Scientist: The target is a nucleotidyl transferase of the AbiEii/AbiGii toxin family, from the Terrabacteria group.

Target sequence: MAESKLLLQQKALQDEASEVADELRLYELLSQAGEPVRVGSSALGLMVWRDLDMTVKCSRLNQQLTAQIASELMLHAGVRELKFINDTGVYNTDPAYPDGLYIGLKYKSQRGKEWKMDIWFVDEPERQPDLKHIVTMPEQLTQERREAILQIKSDWASRDEYGKTVRSYDIYTAVLEENIRTPEQFQAWLGQRSMNKE

Starting nanobody, numbered sequentially along the chain: QVQLVESGGALVQPGGSLRLSCAASGFGDWIVVTRWYRQAPGKEREWVAGIVVDIDSTSYEDSVEGRFTISRDDARNTVYLQMNSLKPEDTAVYYCTKQEGEFRRNDDYLYWGQGTQVTVSS

Backbone model:
């Protein structure tokens, strides 16, 4: 069954994400700045690609310490690219998100697989959407719903609309709140949602 | 610096076949999605097909489904578009794009190639 294949692939990706976190000693390193929390699809069990997302809950943002952590990550043999972004104060133009510091990594694992990691440091965690999701979604994620999300996500992620008018969270909302189960139902749901907004 | 290079476009008769290539150079393989687009003269660019790389999940625009197939070669960091049963309506410049990671705050790299011309005529 396609649904069973997607669950097995997701589980393998999620287990691999944990191995990658261990290879980089992410929790140990990030704990220097605050409380590291796994977020996003690797935390929720909704993976279709090799992304590992972390949010570090800090008492206060500390760019010097964040830079020190980044330098330690840069020295790991598998890290090819590291990106730092200061999204605080005047640089944070999106009111939906708190001020944050960002480390992005491109890492080739010991298995030879390419991973992208997004690490956010925030000192207003109550405003960080990904931290809310890992609290509210797990109780709603039955195996049936997880399979539906993976089916829809795997079908829609390569379409033109993805990243423009359709995001992963739209899929999660459709399945969890509107009882959508298939890519075709999701398409119909999107059509009705667009008419309601306009 | 990142470069995407499409190749394989040619002049072909109706009913013929071509295989387009989208090769990435100058960076690693942190690509989660590859999409193909095409643009005919005087028309808007349109999506043709896509693949979610890590799980080999493909999707196709209705007019090409059954005729076009995406495949990939990880060793060469290349995605292919096999185009069979070509029709004059398939005449266009074909572009590939590659996406790094899911779109989130500061997910910002969607890369485009320069395109390769496919002409289907008798």

Colleague: All the structures and binding effects discussed here come from prediction rather than measurement.

Scientist: What happens when the first step changes the binder's aspartate 107 to alanine?

Colleague: Affinity is expected to stay about the same, so the starting design remains the template for further edits. Asp107 forms a salt bridge with target Lys116 but sits near the like-charged Asp118. Alanine gives up both, contacting target Lys83 and Tyr102 instead, and the gains and losses may cancel.

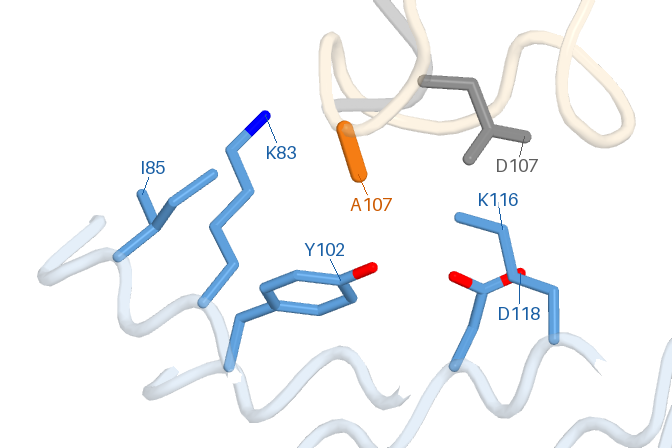
Aspartate 107 to alanine near target Lys83, Tyr102, Lys116 and Asp118, with the old side chain gray, the new one orange and target residues blue. Throughout, dashed lines are the polar contacts of just the one model drawn; the text goes by what most predictions agree on, which may be fewer bonds.

Scientist: And glutamate 102 to valine, also in CDR3?

Colleague: That is expected to reduce affinity. Glu102 lies against target Trp49 and Tyr162 and hydrogen-bonds to Asp51, Tyr162 and Ser168. The short, nonpolar valine only grazes the target, and the binder's Phe103 moves off Tyr162, suggesting that the loop loses an anchor.

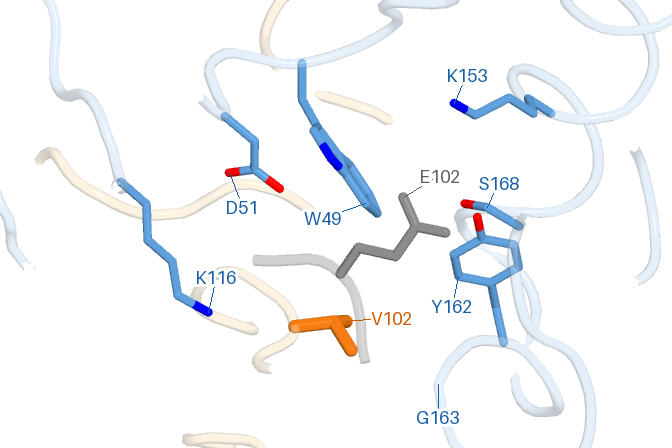
Glutamate 102 to valine, with target Trp49, Asp51, Tyr162 and Ser168.

Scientist: What about valine 32 to glutamate, in CDR1?

Colleague: A large reduction in affinity is expected. Val32 rests on target Trp49, and with glutamate the binder cannot be placed reliably. Burying a charge against that aromatic ring is a plausible cost.

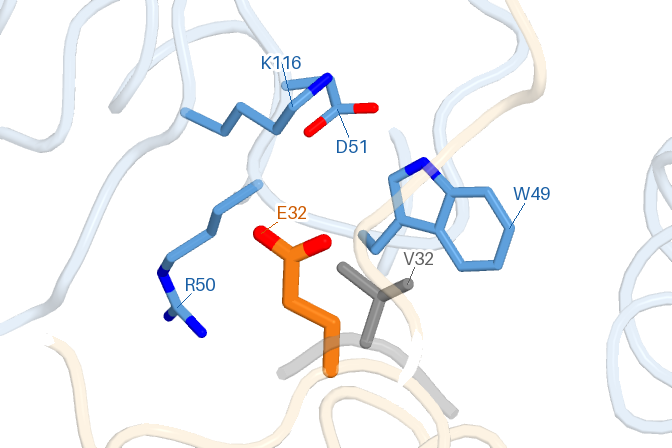
Valine 32 to glutamate, beside target Trp49 and Asp51.

Scientist: How does isoleucine 55 to leucine fare in CDR2?

Colleague: It is expected to reduce affinity sharply. Ile55 fits against target Gln9, Val48 and Ser154. Leucine is similarly hydrophobic but branches differently, so shape may matter here, though there is no dependable model of the variant to show it.

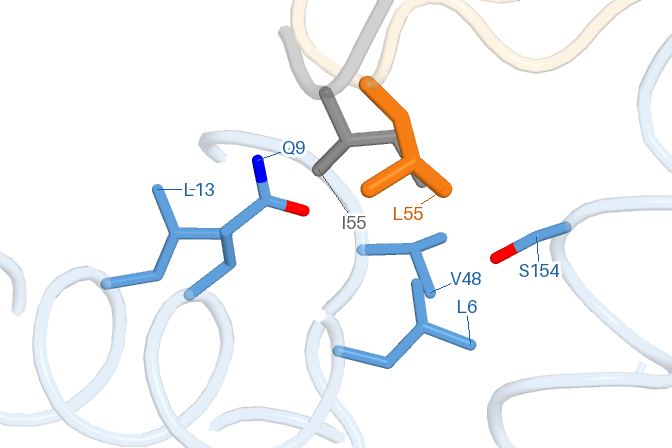
Isoleucine 55 to leucine, near target Gln9, Val48 and Ser154.

Scientist: Suppose we combine tryptophan 30 to serine, valine 33 to isoleucine, isoleucine 55 to glycine and arginine 105 to lysine?

Colleague: Together they are expected to reduce affinity greatly, and the binding position becomes uncertain. In the template, Trp30 covers target Arg80 and Glu114, Val33 meets Trp49, Ile55 meets Val48, and Arg105 pairs with Asp87. With so much disturbed, no single edit can be blamed.

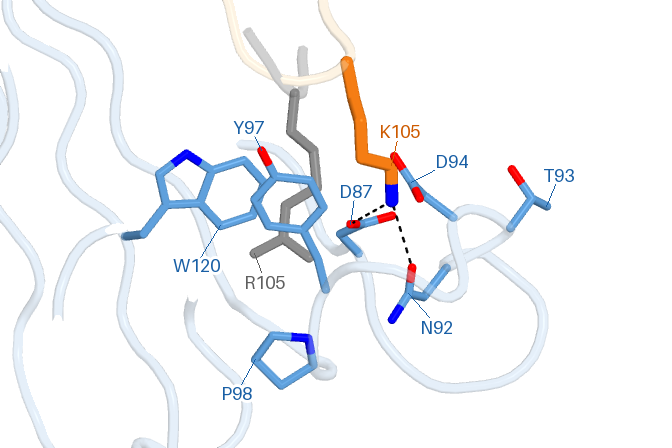
Arginine 105 to lysine, with target Asp87, Tyr97 and Trp120.

Scientist: What of tryptophan 30 to serine with threonine 34 to methionine, glycine 101 to aspartate and asparagine 106 to glycine?

Colleague: Reduced affinity is expected. The binder shifts, Ser30 keeps only target Glu114, and Glu102 loses its packing on target Trp49. Asp101 pairs with target Lys116 but approaches the negative Asp51, while Met34 and Gly106 make no lasting contact. Their separate effects are unresolved.

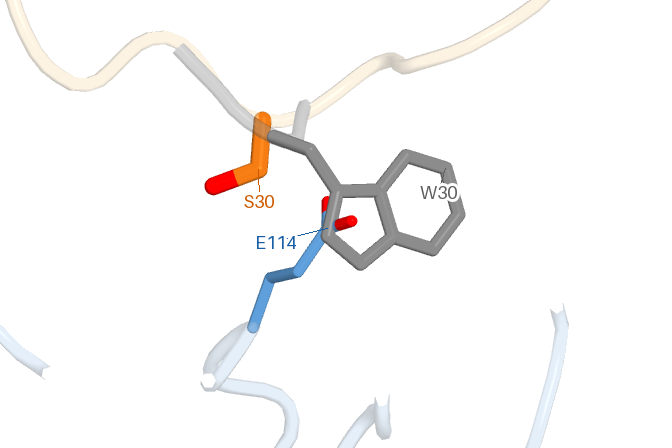
Tryptophan 30 to serine near target Glu114, with the old binder laid onto the new pose.

Scientist: And glutamate 100 to tryptophan, in CDR3?

Colleague: This edit is expected to reduce affinity severely. It removes a salt bridge to target Lys106, and no trustworthy complex emerges. Both the lost charge and the added bulk could contribute.

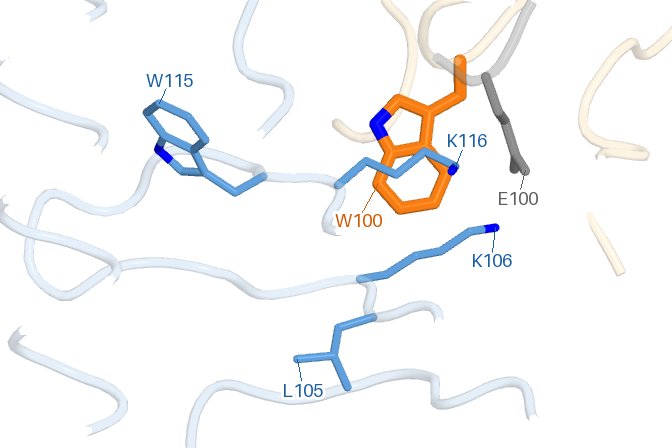
Glutamate 100 to tryptophan, near target Lys106 and Lys116.

Scientist: What does asparagine 106 to tyrosine do in that loop?

Colleague: It is expected to enhance affinity, and this design becomes the template. Asn106 only skims the surface, whereas tyrosine packs against target Ile85 and Trp120, hydrogen-bonds to Asp87 and reaches Lys83 through its backbone. A ring with a polar tip seems to suit this hydrophobic patch edged by an acid.

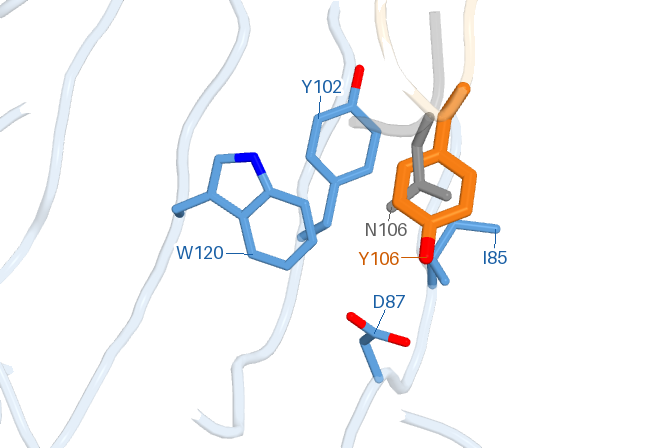
Asparagine 106 to tyrosine, with target Ile85, Asp87, Tyr102 and Trp120.

Scientist: How about tryptophan 30 to serine on its own?

Colleague: Enhanced affinity is expected, so Ser30 joins Tyr106 in the template. Before the edit, Trp30 spreads across target Trp49 to Asp51 and Glu114 to Lys116; serine touches just Glu114. Elsewhere, binder Val52 gains packing on Val48, and Tyr106 on Asp87. Perhaps a smaller CDR1 residue lets the other loops settle. The earlier combinations, on a different template, give no sign of this benefit.

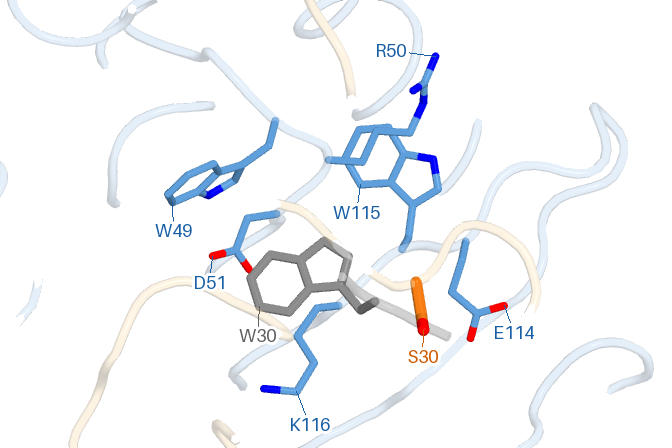
Tryptophan 30 to serine, with target Trp49, Arg50, Glu114 and Lys116.

Scientist: Next is glutamate 102 to phenylalanine. What follows?

Colleague: A steep reduction in affinity is expected. The ring packs against target Trp49, Tyr162 and Gly163, but glutamate's hydrogen bonds to Tyr162 and Ser168 disappear. Binder Val33 and Val52 also come away from Trp49. Those losses apparently outweigh removing a negative charge near target Asp51.

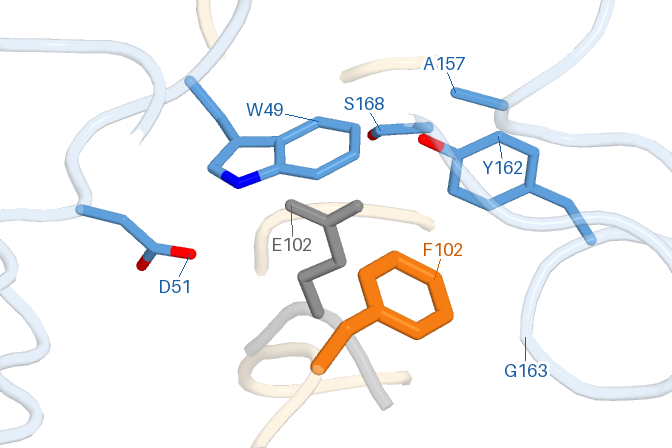
Glutamate 102 to phenylalanine, among target Trp49, Tyr162, Gly163 and Ser168.

Scientist: And aspartate 108 to leucine?

Colleague: That is expected to reduce affinity. Neither residue makes steady contact with the target from this CDR3 position, so the contacts leave the result unexplained.

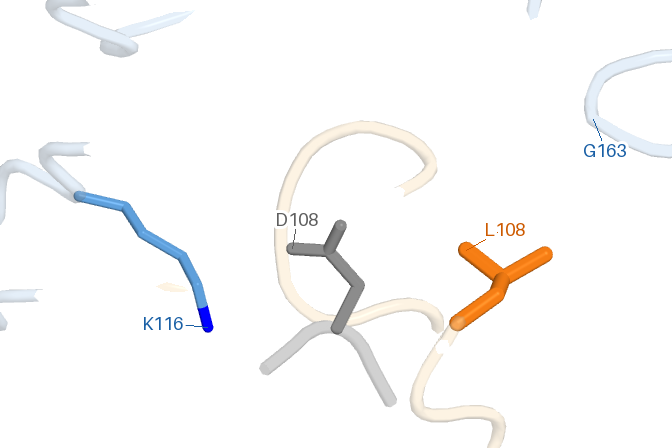
Aspartate 108 to leucine, with target Lys116 and Gly163.

Scientist: What comes of glycine 26 to asparagine, glutamate 100 to serine, glycine 101 to glutamate and arginine 105 to asparagine?

Colleague: The set is expected to reduce affinity greatly, leaving no reliable binding geometry. It removes the salt bridges from Glu100 to target Lys106 and from Arg105 to target Asp87. That may be the cause, although replacing the glycines, which have little target contact, could also restrict the loops.

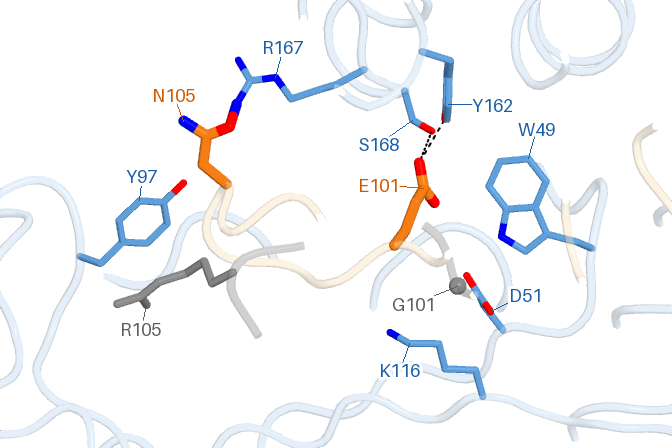
Glycine 101 to glutamate and arginine 105 to asparagine, with target Asp51, Tyr97 and Lys116.

Scientist: How about aspartate 29 to valine, valine 32 to tyrosine, glutamate 102 to tyrosine and arginine 105 to lysine?

Colleague: Essentially unchanged affinity is expected, and the template stays. Tyr32 keeps contact with target Trp49 and adds a hydrogen bond to Asp51, while Lys105 preserves the bridge to Asp87. However, the binder's new Tyr102 packs only on Gly163, and Val29 merely brushes Glu114. The result could conceal offsetting effects.

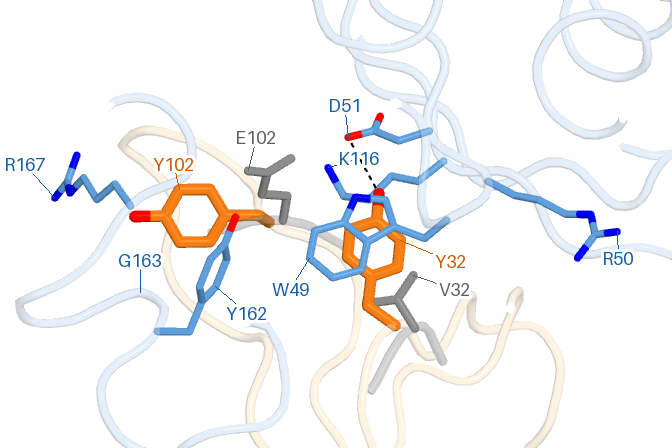
Glutamate 102 to tyrosine and valine 32 to tyrosine, with target Trp49, Asp51 and Gly163.

Scientist: What about glutamate 102 to phenylalanine, phenylalanine 103 to glycine, tyrosine 106 to asparagine and aspartate 107 to arginine?

Colleague: This combination is expected to enhance affinity, and all four edits enter the template. Phe102 lies against target Trp49, Tyr162 and Gly163, with a backbone hydrogen bond to Asp51. Gly103 gives up the old ring's contacts with Tyr162 and Gly163, the restored Asn106 hydrogen-bonds to Gly163, and Arg107 has no steady partner.

Since Phe102 alone is strongly disfavored, its context evidently matters. Removing the neighboring ring may let CDR3 rearrange around it, but no step isolates that effect.

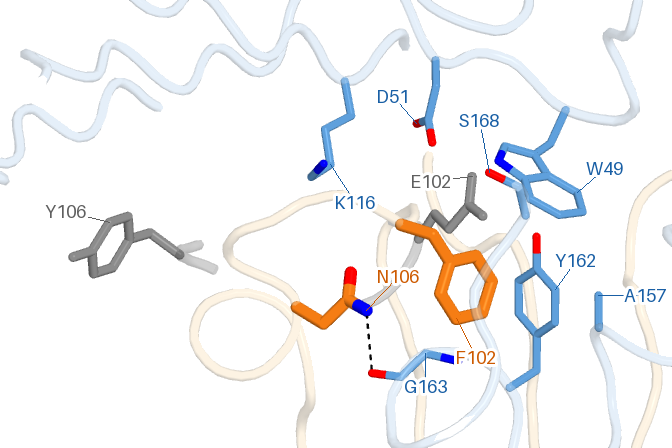
Glutamate 102 to phenylalanine and tyrosine 106 to asparagine, with target Trp49, Asp51, Tyr162 and Gly163.

Scientist: Back in CDR1, what does aspartate 29 to serine do?

Colleague: It is expected to reduce affinity. Despite their like charges, Asp29 packs against target Glu114 and hydrogen-bonds to its backbone. Serine loses that hold, and the bonds from binder Gly26 to Arg80 and Ser30 to Glu114 go too. Aspartate may help position this stretch.

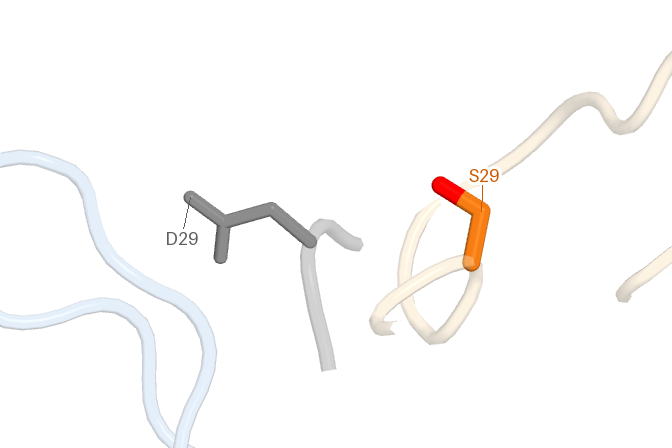
Aspartate 29 to serine, with the old binder laid onto the new pose and no target residue close enough to draw.

Scientist: And arginine 35 to methionine?

Colleague: Here the expected reduction in affinity is large. Arg35, at the end of CDR1, hydrogen-bonds to the backbone of target Ala157, Ser158, Arg159 and Tyr162. Methionine's side chain cannot donate such bonds. It loses touch with the target and the binder shifts, which suggests that arginine is an anchor.

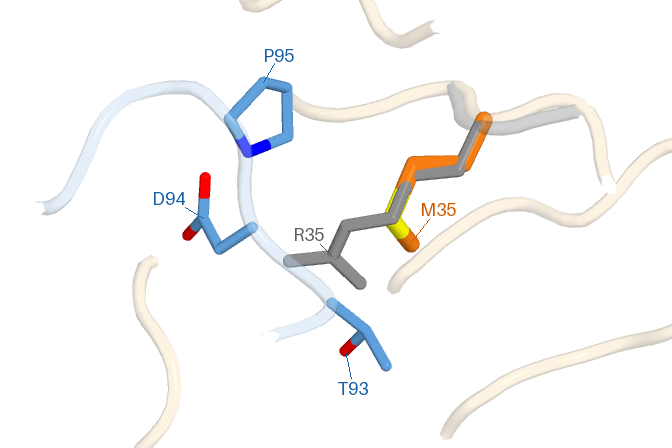
Arginine 35 to methionine, with target Thr93, Asp94 and Pro95 and the old binder laid onto the new pose.

Scientist: What if arginine 35 to lysine comes with glycine 103 to alanine, arginine 105 to methionine and asparagine 106 to proline?

Colleague: They are expected to reduce affinity substantially. Lys35 keeps the bonds to the backbone of target Arg159 and Tyr162, but not Ala157 or Ser158. Pro106 loses the bond to Gly163, Ala103 makes little contact, and Met105 retains its predecessor's packing. Binder Glu100 also loses a bridge to Arg80, so the cost may be shared.

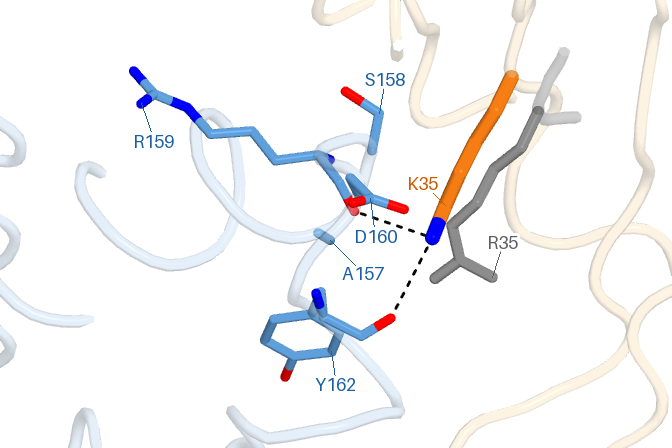
Arginine 35 to lysine, beside target Ala157, Ser158, Arg159 and Tyr162.

Scientist: And glycine 28 to aspartate, valine 33 to leucine, serine 59 to arginine and glutamate 100 to leucine?

Colleague: Greatly reduced affinity is expected. Asp28 and Arg59 gain salt bridges to target Lys108 and Asp155 respectively, but each also approaches a like charge. Leu33 loses target Ala157, and Leu100 cannot pair with Arg80 or Lys106. Losing that acid fits the other results at position 100, though it is not isolated here.

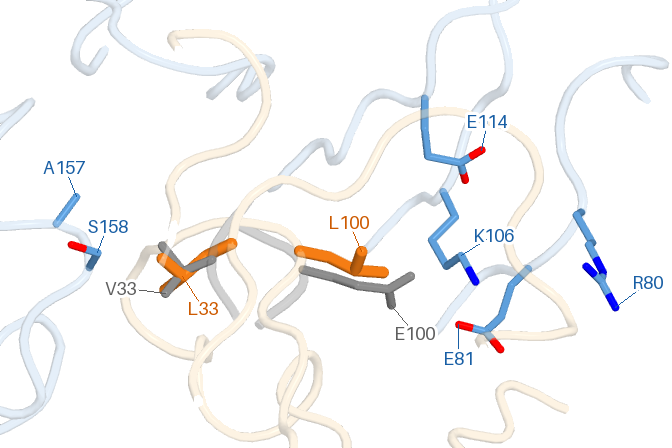
Glutamate 100 to leucine and valine 33 to leucine, with target Arg80, Lys106, Ala157 and Ser158.

Scientist: Which design comes out best overall?

Colleague: The template from step fourteen, which is expected to enhance affinity greatly over the start. It carries tryptophan 30 to serine, glutamate 102 to phenylalanine, phenylalanine 103 to glycine and aspartate 107 to arginine, with position 106 back at asparagine. Its interface is predicted with confidence.

Final sequence: QVQLVESGGALVQPGGSLRLSCAASGFGDSIVVTRWYRQAPGKEREWVAGIVVDIDSTSYEDSVEGRFTISRDDARNTVYLQMNSLKPEDTAVYYCTKQEGFGRRNRDYLYWGQGTQVTVSS

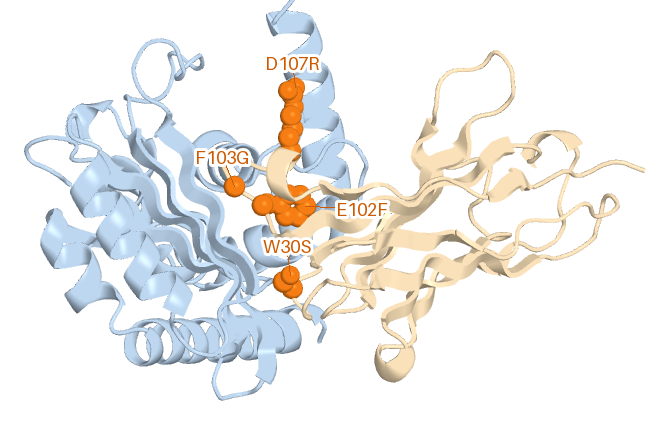
The whole final complex, with the target pale blue, the binder pale orange and side chains that differ from the start as orange spheres.

Scientist: So what does this target want from a binder?

Colleague: The predictions favor arginine at binder position 35, donating hydrogen bonds to the target backbone around Ser158, with framework Tyr37 and Trp47 alongside on Asp160. They favor glutamate at 100 facing target Arg80 and Lys106, isoleucine at 55 against Ser154, and an uncharged residue at 32 on Trp49. Near target Glu114, they prefer aspartate at 29 and a small serine at 30.

In CDR3, they favor Phe102 against target Trp49 and Tyr162 when Gly103, Asn106 and Arg107 accompany it. In that arrangement, binder Arg104 pairs with Asp87, while Arg105 lies across target Ile85, Tyr102 and Trp120.

They argue against glutamate at 32, leucine at 55 or 108, methionine at 35, losing the acid at 100, and placing valine or phenylalanine at 102 without changing the surrounding loop.